The target is a bacterial lipocalin-like domain-containing protein.

Target sequence: MPPHAAAAFAGTWHLLPEQCDYQLGHPPRSGHYRLACTEDGMLSISSEWFGKNGKRHRAAFGGRADGAPYPFHDTPHADALSFESVSPTLLHSTTWHDGREVQWSERELVDGDTLVIRMRGHLSDGRSYTNVGVFRRQAD

Starting nanobody (VHH), numbered sequentially along the chain: QLQLVESGGGLVQAGGSMRLSCAASGTIEDYSVGWHRQAPGKQRELVAKIYDDDTKYDDSVKGRFTISRDNTKNTVYLQMNSLKVEDTAVYYCAAIKPFDLQLPYWGQGTQVTVSS

In silico complex, binder last:
């Protein structure tokens, strides 16, 4: 049975805020990350966190992990995302705005139950920052 | 779109105090807001950040600087006490929502000059 790209990432992942390391900003106090891969190779990703007073914040993506950009409009600074499966346990992604790369991330399965997302961008002076989010697989 | 405007900079003698303000064009309750500074010829560095009631400071400013926020005015403050010449820099406000796929908003900066 051929594996689909990103199949090992499928599941619901909840944030472990105490293990996060954000160089810019703060991790939220709670959140989750949902990833699904269909039989025909479509990747569906959603993230959700709750702010103070219970306001829901969401982002969602649908596309293939083939390196091509797919539409993404959940933030005013981006219009596309691309994902590339580097290995069964490593996804790379690029965030695009007006044809320019504006953010880069890695999603790594450290073990079958731990997902690390490293998000990299640039400060206005050209130096990079890295935010590391750590998630645990939610049991079904 | 969120816009950030810094104010309160200027010239101050070493040992003095100054208060910076970062006024936002909309609600900042759900944002992490930070002050960063850039001295001439140096890289931009974090000074202090606040999210909800959680604060973090660079070691060089702990005990001297205090970050606070007033959500009713959509404003974040940086109180700078016991200022040193090495605190001289352009100070920038940045706001970013937590979690992945979020990009920061930056202000245009305000100059702080500490004279000996």
């Amino acid at each position: 049975m051929p594996p689909h790209a990103a199949a090992a990432f499928a599941g619901t992942w909840h944030l472990l805020p105490e293990q996060c390391d954000y160089q810019l900003g703060h991790p939220p106090r709670s959140g989750h990350y949902r990833l699904a891969c269909t039989e025909d190779g479509m990747l569906s990703i959603s993230s959700e966190w709750f702010g103070k007073n219970g306001k829901r914040h969401r982002a969602a993506f649908g596309g293939r992990a083939d390196g091509a950009p797919y539409p993404f409009h959940d933030t005013p600074h981006a219009d596309a995302l691309s994902f590339e499966s580097v290995s069964p346990t490593l996804l790379h992604s690029t965030t695009w705005h007006d044809g320019r790369e504006v953010q880069w991330s890695e999603r790594e399965l450290v073990d079958g139950d731990t997902l690390v997302i490293r998000m990299r961008g640039h400060l206005s002076d050209g130096r990079s920052y890295t935010n590391v989010g750590v998630f645990r697989r939610q049991a079904d | 779109q969120l816009q950030l405007v810094e104010s309160g900079g200027g010239l101050v003698q070493a040992g003095g105090s100054m208060r910076l303000s970062c006024a936002a064009s909309g609600t900042i309750e759900d944002y992490s807001v930070g002050w960063h500074r850039q001295a001439p010829g140096k890289q931009r560095e974090l000074v202090a950040k606040i999210y909800d009631d959680d604060t973090k400071y660079d070691d060089s400013v702990k005990g001297r600087f205090t970050i606070s926020r007033d959500n009713t005015k959509n404003t974040v403050y940086l109180q700078m006490n016991s200022l040193k010449v090495e605190d001289t820099a352009v100070y920038y406000c940045a706001a970013i929502k937590p979690f992945d796929l979020q990009l920061p908003y930056w202000g245009q900066g305000t100059q702080v000059t500490v004279s000996s």

All structures and effects on binding here are computed from a predicted interface, not measured.

The first variant swaps Ser32 to Leu in the binder's CDR1, where the serine lies against target Gly25 and His26 and hydrogen-bonds to the histidine's backbone and side chain. Predicted binding drops sharply relative to the starting parent sequence. No reliable complex emerges, perhaps because leucine is too bulky to sit so close to this target loop.

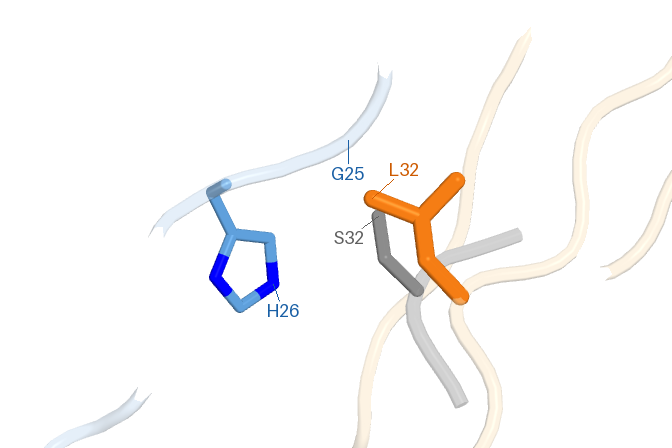
Ser32 to Leu, with the old side chain gray, the new one orange, and target Gly25 and His26 blue. Dashes in these pictures mark polar contacts in a single prediction; the text goes by what most predictions agree on, which may be fewer bonds.

In CDR3, Pro104 to Asn replaces a ring that rests on target Leu24. Against the parent sequence, the prediction is far worse. The binder cannot be placed with confidence; the proline may supply both a nonpolar contact and a restraint on the loop.

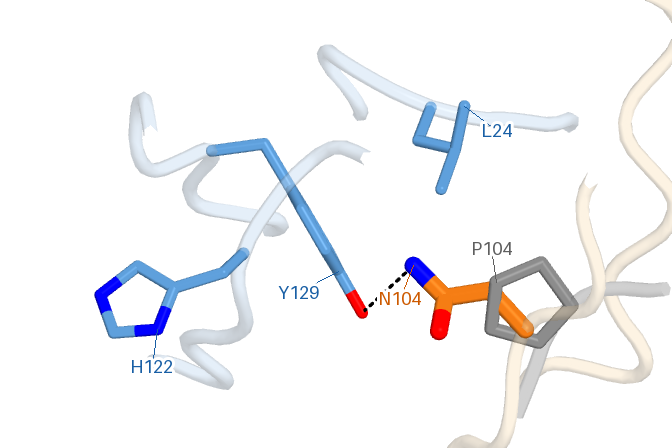
Pro104 to Asn, with target Leu24, His122 and Tyr129.

Asp100 to Gly and Gln102 to Asn come together in CDR3. The aspartate hydrogen-bonds to target Ser47, pairs with Arg107 and touches Met119, while the glutamine's backbone bonds to target Gln103. Modelled binding is essentially unaltered, and the parent sequence stays. Gly100 only grazes target Met119, but Asn102 packs there and makes a backbone bond to Tyr129. Binder Pro98 and Phe99 also gain contacts, which may offset the losses.

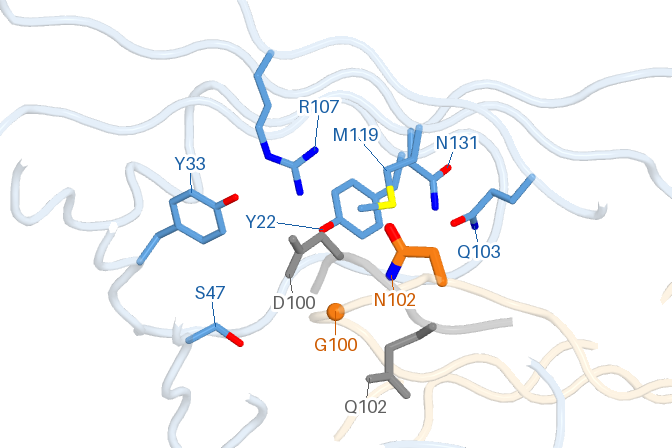
Asp100 to Gly and Gln102 to Asn, with target Ser47, Gln103, Arg107 and Met119.

Ser32 to Leu returns alongside Lys49 to His in CDR2. Both original residues touch target His26, and the lysine hydrogen-bonds to the target backbone at Tyr22 and Gly25. This variant trails the parent sequence in predicted binding. The binder shifts, leaving Leu32 against target Leu24 and His49 scarcely reaching it, which suggests that the original hydrogen bonds help set its position.

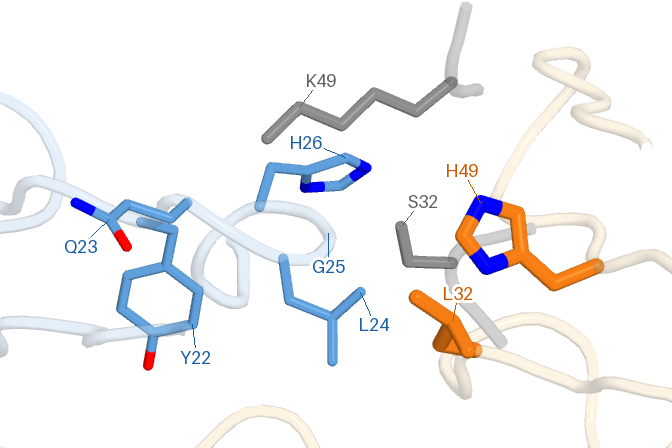
Ser32 to Leu and Lys49 to His, with target Tyr22 through His26.

Lys97 to Leu changes a CDR3 residue lying against target Trp49. In the model, binding moves upward, and this becomes the parent sequence. Leu97 keeps the tryptophan contact, and binder Asp30 gains one with target Gly51. Leucine probably suits the aromatic surface because it offers hydrocarbon without a charge to accommodate.

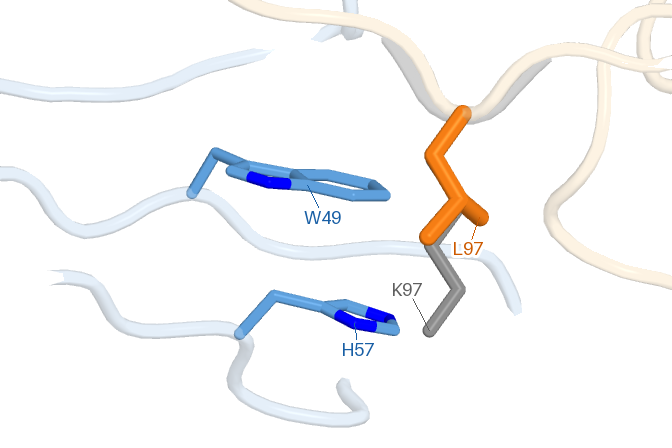
Lys97 to Leu, with target Trp49 and His57.

Next door, Pro98 to Gly removes a ring nestled among target Pro27, Pro28 and Trp49. The computed result is worse than for the parent sequence. Glycine merely brushes target Tyr22, His26, Pro28 and Trp49, so thinner packing and a looser backbone are likely costs.

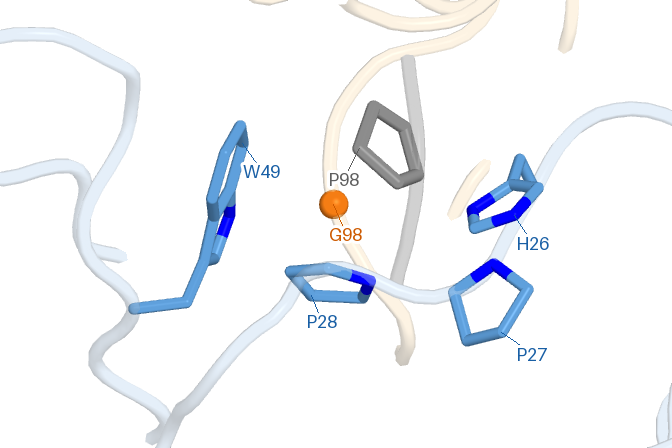
Pro98 to Gly, with target His26, Pro27, Pro28 and Trp49.

Tyr51 to Ile alters a CDR2 side chain that leans on target His26 and Pro28. Following the swap, expected binding is greatly reduced. There is no dependable pose to inspect, but a branched aliphatic residue may be a poor substitute for a flat ring here.

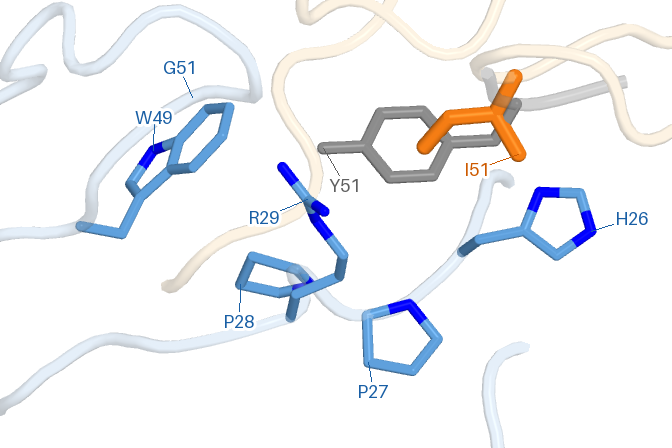
Tyr51 to Ile, with target His26, Pro28 and their neighbours.

Tyr51 to Ile is then paired with Lys56 to Tyr, at a CDR2 position with no stable target contact. Predicted binding falls far short of the parent sequence's. Ile51 reaches target His26 but loses Pro28, and Tyr56 finds no lasting partner. The tyrosine at 51 seems useful for spanning both target rings.

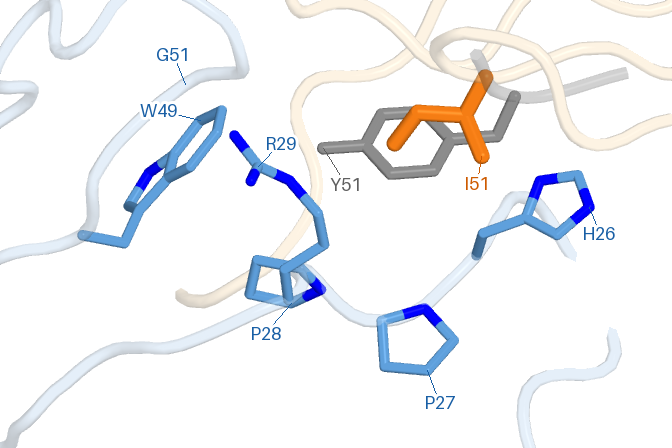
Tyr51 to Ile in the double variant, with target His26 through Arg29.

Leu97 to Val shortens the binder side chain resting on target Trp49. According to the model, binding moves steeply downward. No convincing complex forms; valine, branched close to the backbone, may lack the reach that leucine and lysine share.

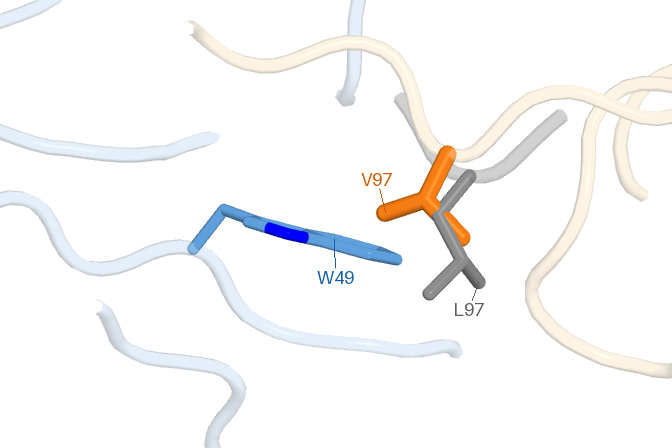
Leu97 to Val, with target Trp49.

Asp30 to Phe in CDR1 and Asp100 to Ile in CDR3 remove two charges. Asp30 touches target Trp49 and Gly51 and hydrogen-bonds to His57 and the Lys52 backbone, while Asp100 meets target Arg107 and Met119. Compared with the parent sequence, the prediction is worse. Phe30 lies against target Lys55 and His57, and Ile100 against target Trp49, Ala59 and Thr75. The new packing apparently does not repay the lost polar bonds, though either swap could be responsible.

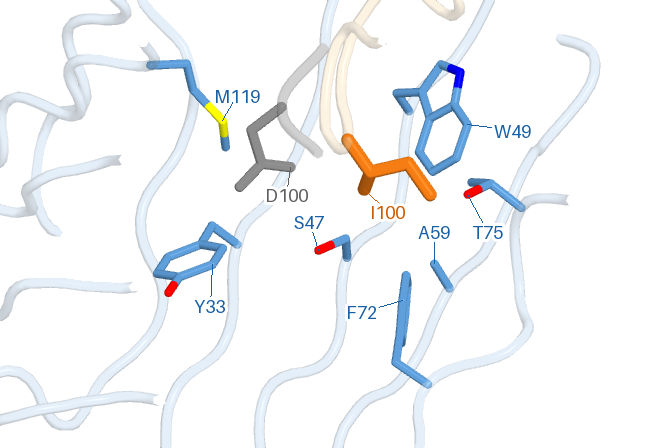
Asp100 to Ile, with target Trp49, Ala59, Thr75 and Met119.

Tyr51 to Asn comes with Leu103 to Phe in CDR3. The tyrosine spans target His26 and Pro28, and the leucine meets target His77, Val102 and Gln103. Computed binding is much reduced. Phe103 keeps the same partners, whereas Asn51 retains only target His26. Losing the tyrosine is the likelier cause, given the isoleucine result, but these swaps are not tested separately.

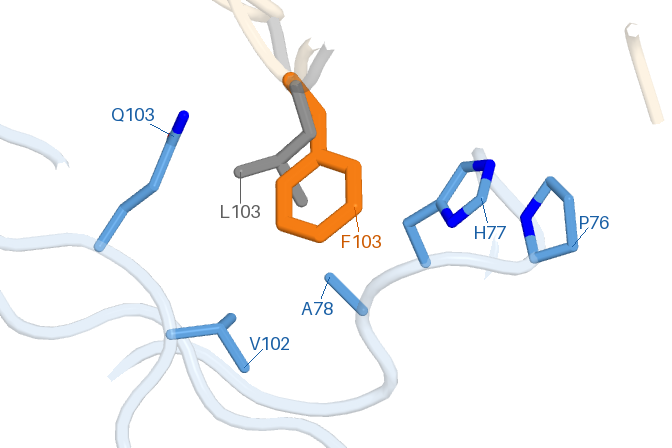
Leu103 to Phe, with target His77, Val102 and Gln103.

Ile96 to Leu moves a methyl branch in a CDR3 residue packed against target Leu24. The variant lags behind the parent sequence in modelled binding. Leu96 only skims target Leu24, Gly25 and Asn131, and binder Leu101 and Leu103 lose target Leu81 and Val102, respectively. Isoleucine's shape may help seat the rest of the loop.

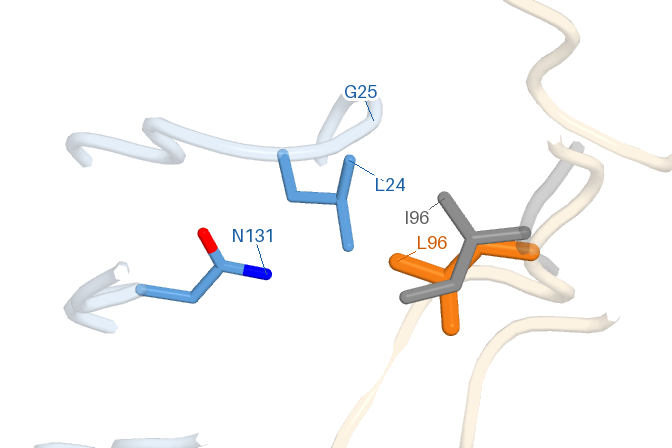
Ile96 to Leu, with target Leu24, Gly25 and Asn131.

Pro98 to Ala and Asp100 to Ser trim the ring touching target Pro27, Pro28 and Trp49 and the acid paired with target Arg107. Predicted binding moves far below that of the parent sequence. Without a trustworthy pose, contacts cannot explain the drop, though it fits the earlier cost of replacing this proline.

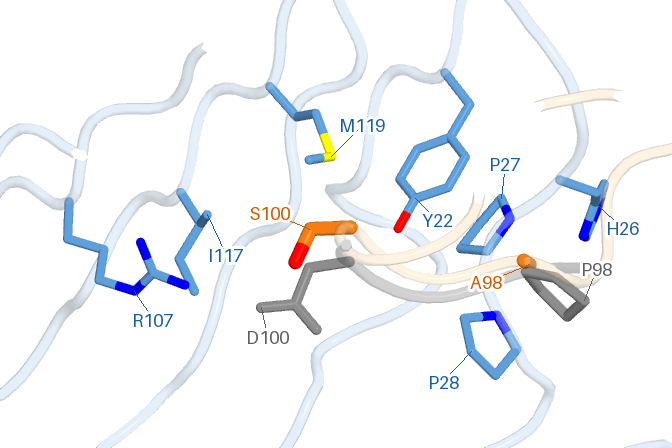
Pro98 to Ala and Asp100 to Ser, with target Pro27, Pro28, Arg107 and Met119.

Leu97 to Phe puts an aromatic ring in place of the leucine on target Trp49. Set against the parent sequence, the computed outcome is far worse. The binder's placement becomes uncertain. Together with valine, this suggests a space that is selective for shape as well as hydrophobicity.

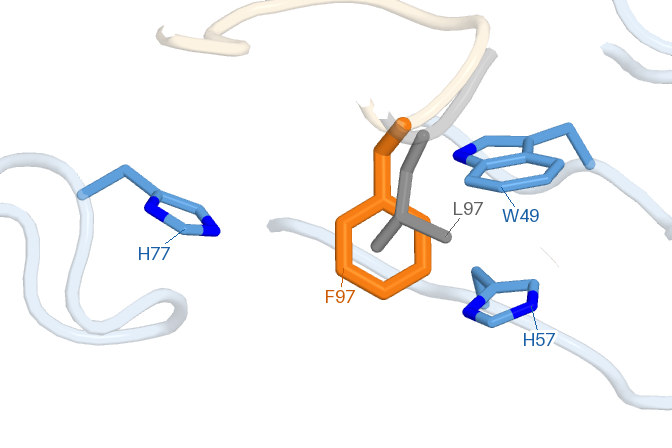
Leu97 to Phe, with target Trp49, His57 and His77.

Asp52 to Glu is combined with Lys56 to Tyr in CDR2. The aspartate forms salt bridges with target Arg29 and Lys52; binder Lys56 has no steady partner. Predicted binding is enhanced, and both swaps join Leu97 in the parent sequence. Glu52 keeps the bridge to target Arg29, packs against both basic residues and hydrogen-bonds to the Lys52 backbone, while binder Asp53 takes over the bridge to that lysine. Some polar contacts go, including binder Asp100's bridge to target Arg107. Glutamate's extra reach is a plausible explanation, since Tyr56 makes no lasting contact, but neither swap is isolated.

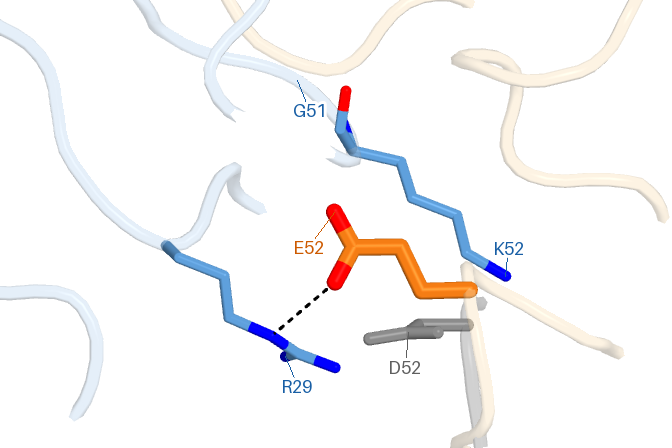
Asp52 to Glu, with target Arg29, Gly51 and Lys52.

Asp100 to Gly and Gln102 to Asn are tried on this new background. Here Asp100 hydrogen-bonds to target Ser47, while Gln102 bonds to target Tyr22 and Asn131, touches Met119 and makes a backbone bond to Tyr129. Expected binding trails that of the parent sequence. Gly100 hardly reaches target Met119, Asn102 makes only backbone bonds to target Gln103 and Tyr129, and binder Asp30 and Leu97 come off target Trp49. The previously neutral pair may cost more now because the glutamine side chain has more to lose.

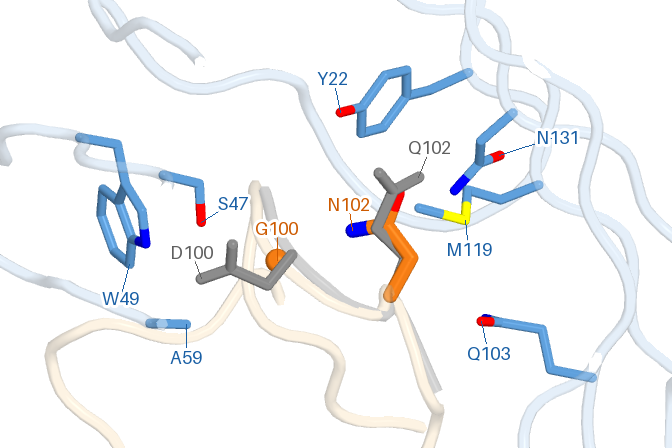
Asp100 to Gly and Gln102 to Asn, with target Tyr22, Ser47, Met119 and Asn131.

Ser32 to Arg puts a long, charged side chain where serine sits against target Gly25 and His26. Per the model, binding falls steeply from the parent sequence's level. No credible pose is found, and as with leucine, crowding is the likely reason.

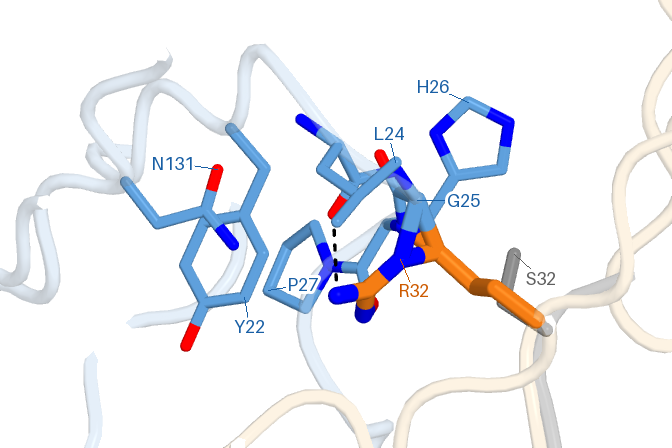
Ser32 to Arg, with target Leu24, Gly25 and His26.

The best design carries Asp52 to Glu, Lys56 to Tyr and Lys97 to Leu. Its interface is confidently modelled, and it is predicted to bind far better than the starting nanobody.

Final sequence: QLQLVESGGGLVQAGGSMRLSCAASGTIEDYSVGWHRQAPGKQRELVAKIYEDDTYYDDSVKGRFTISRDNTKNTVYLQMNSLKVEDTAVYYCAAILPFDLQLPYWGQGTQVTVSS

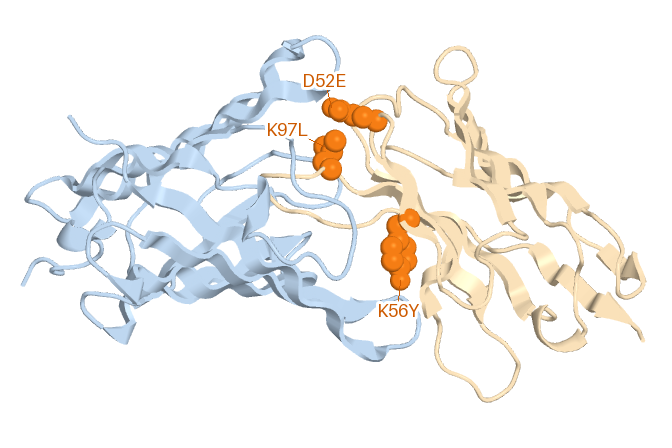
The final complex, with the target pale blue, the binder pale orange and the side chains changed from the start as orange spheres.

The predictions favor a binder with a closely fitted, largely nonpolar CDR3: Ile96 and Pro104 against target Leu24, Leu97 on target Trp49, and Pro98 between that tryptophan and target Pro27 and Pro28. Binder Phe99 sits among target Leu15, His32, Trp49 and Phe135, and binder Leu101 meets target Phe72, though neither is varied. Around this core, they favor a small polar serine at binder position 32, an aromatic tyrosine at 51, and acids at 52 to 54 facing target Arg29 and Lys52, with Glu52 supported only in company with Tyr56. The hydrogen-bonding binder residues Asp30, Lys49, Asp100 and Gln102 look worth keeping, although the evidence comes from paired swaps.

The predictions argue against bulk at binder position 32, removing the ring at 51 or either CDR3 proline, and treating hydrophobic residues as interchangeable at 96 and 97, where even a small change of shape can lower modelled binding.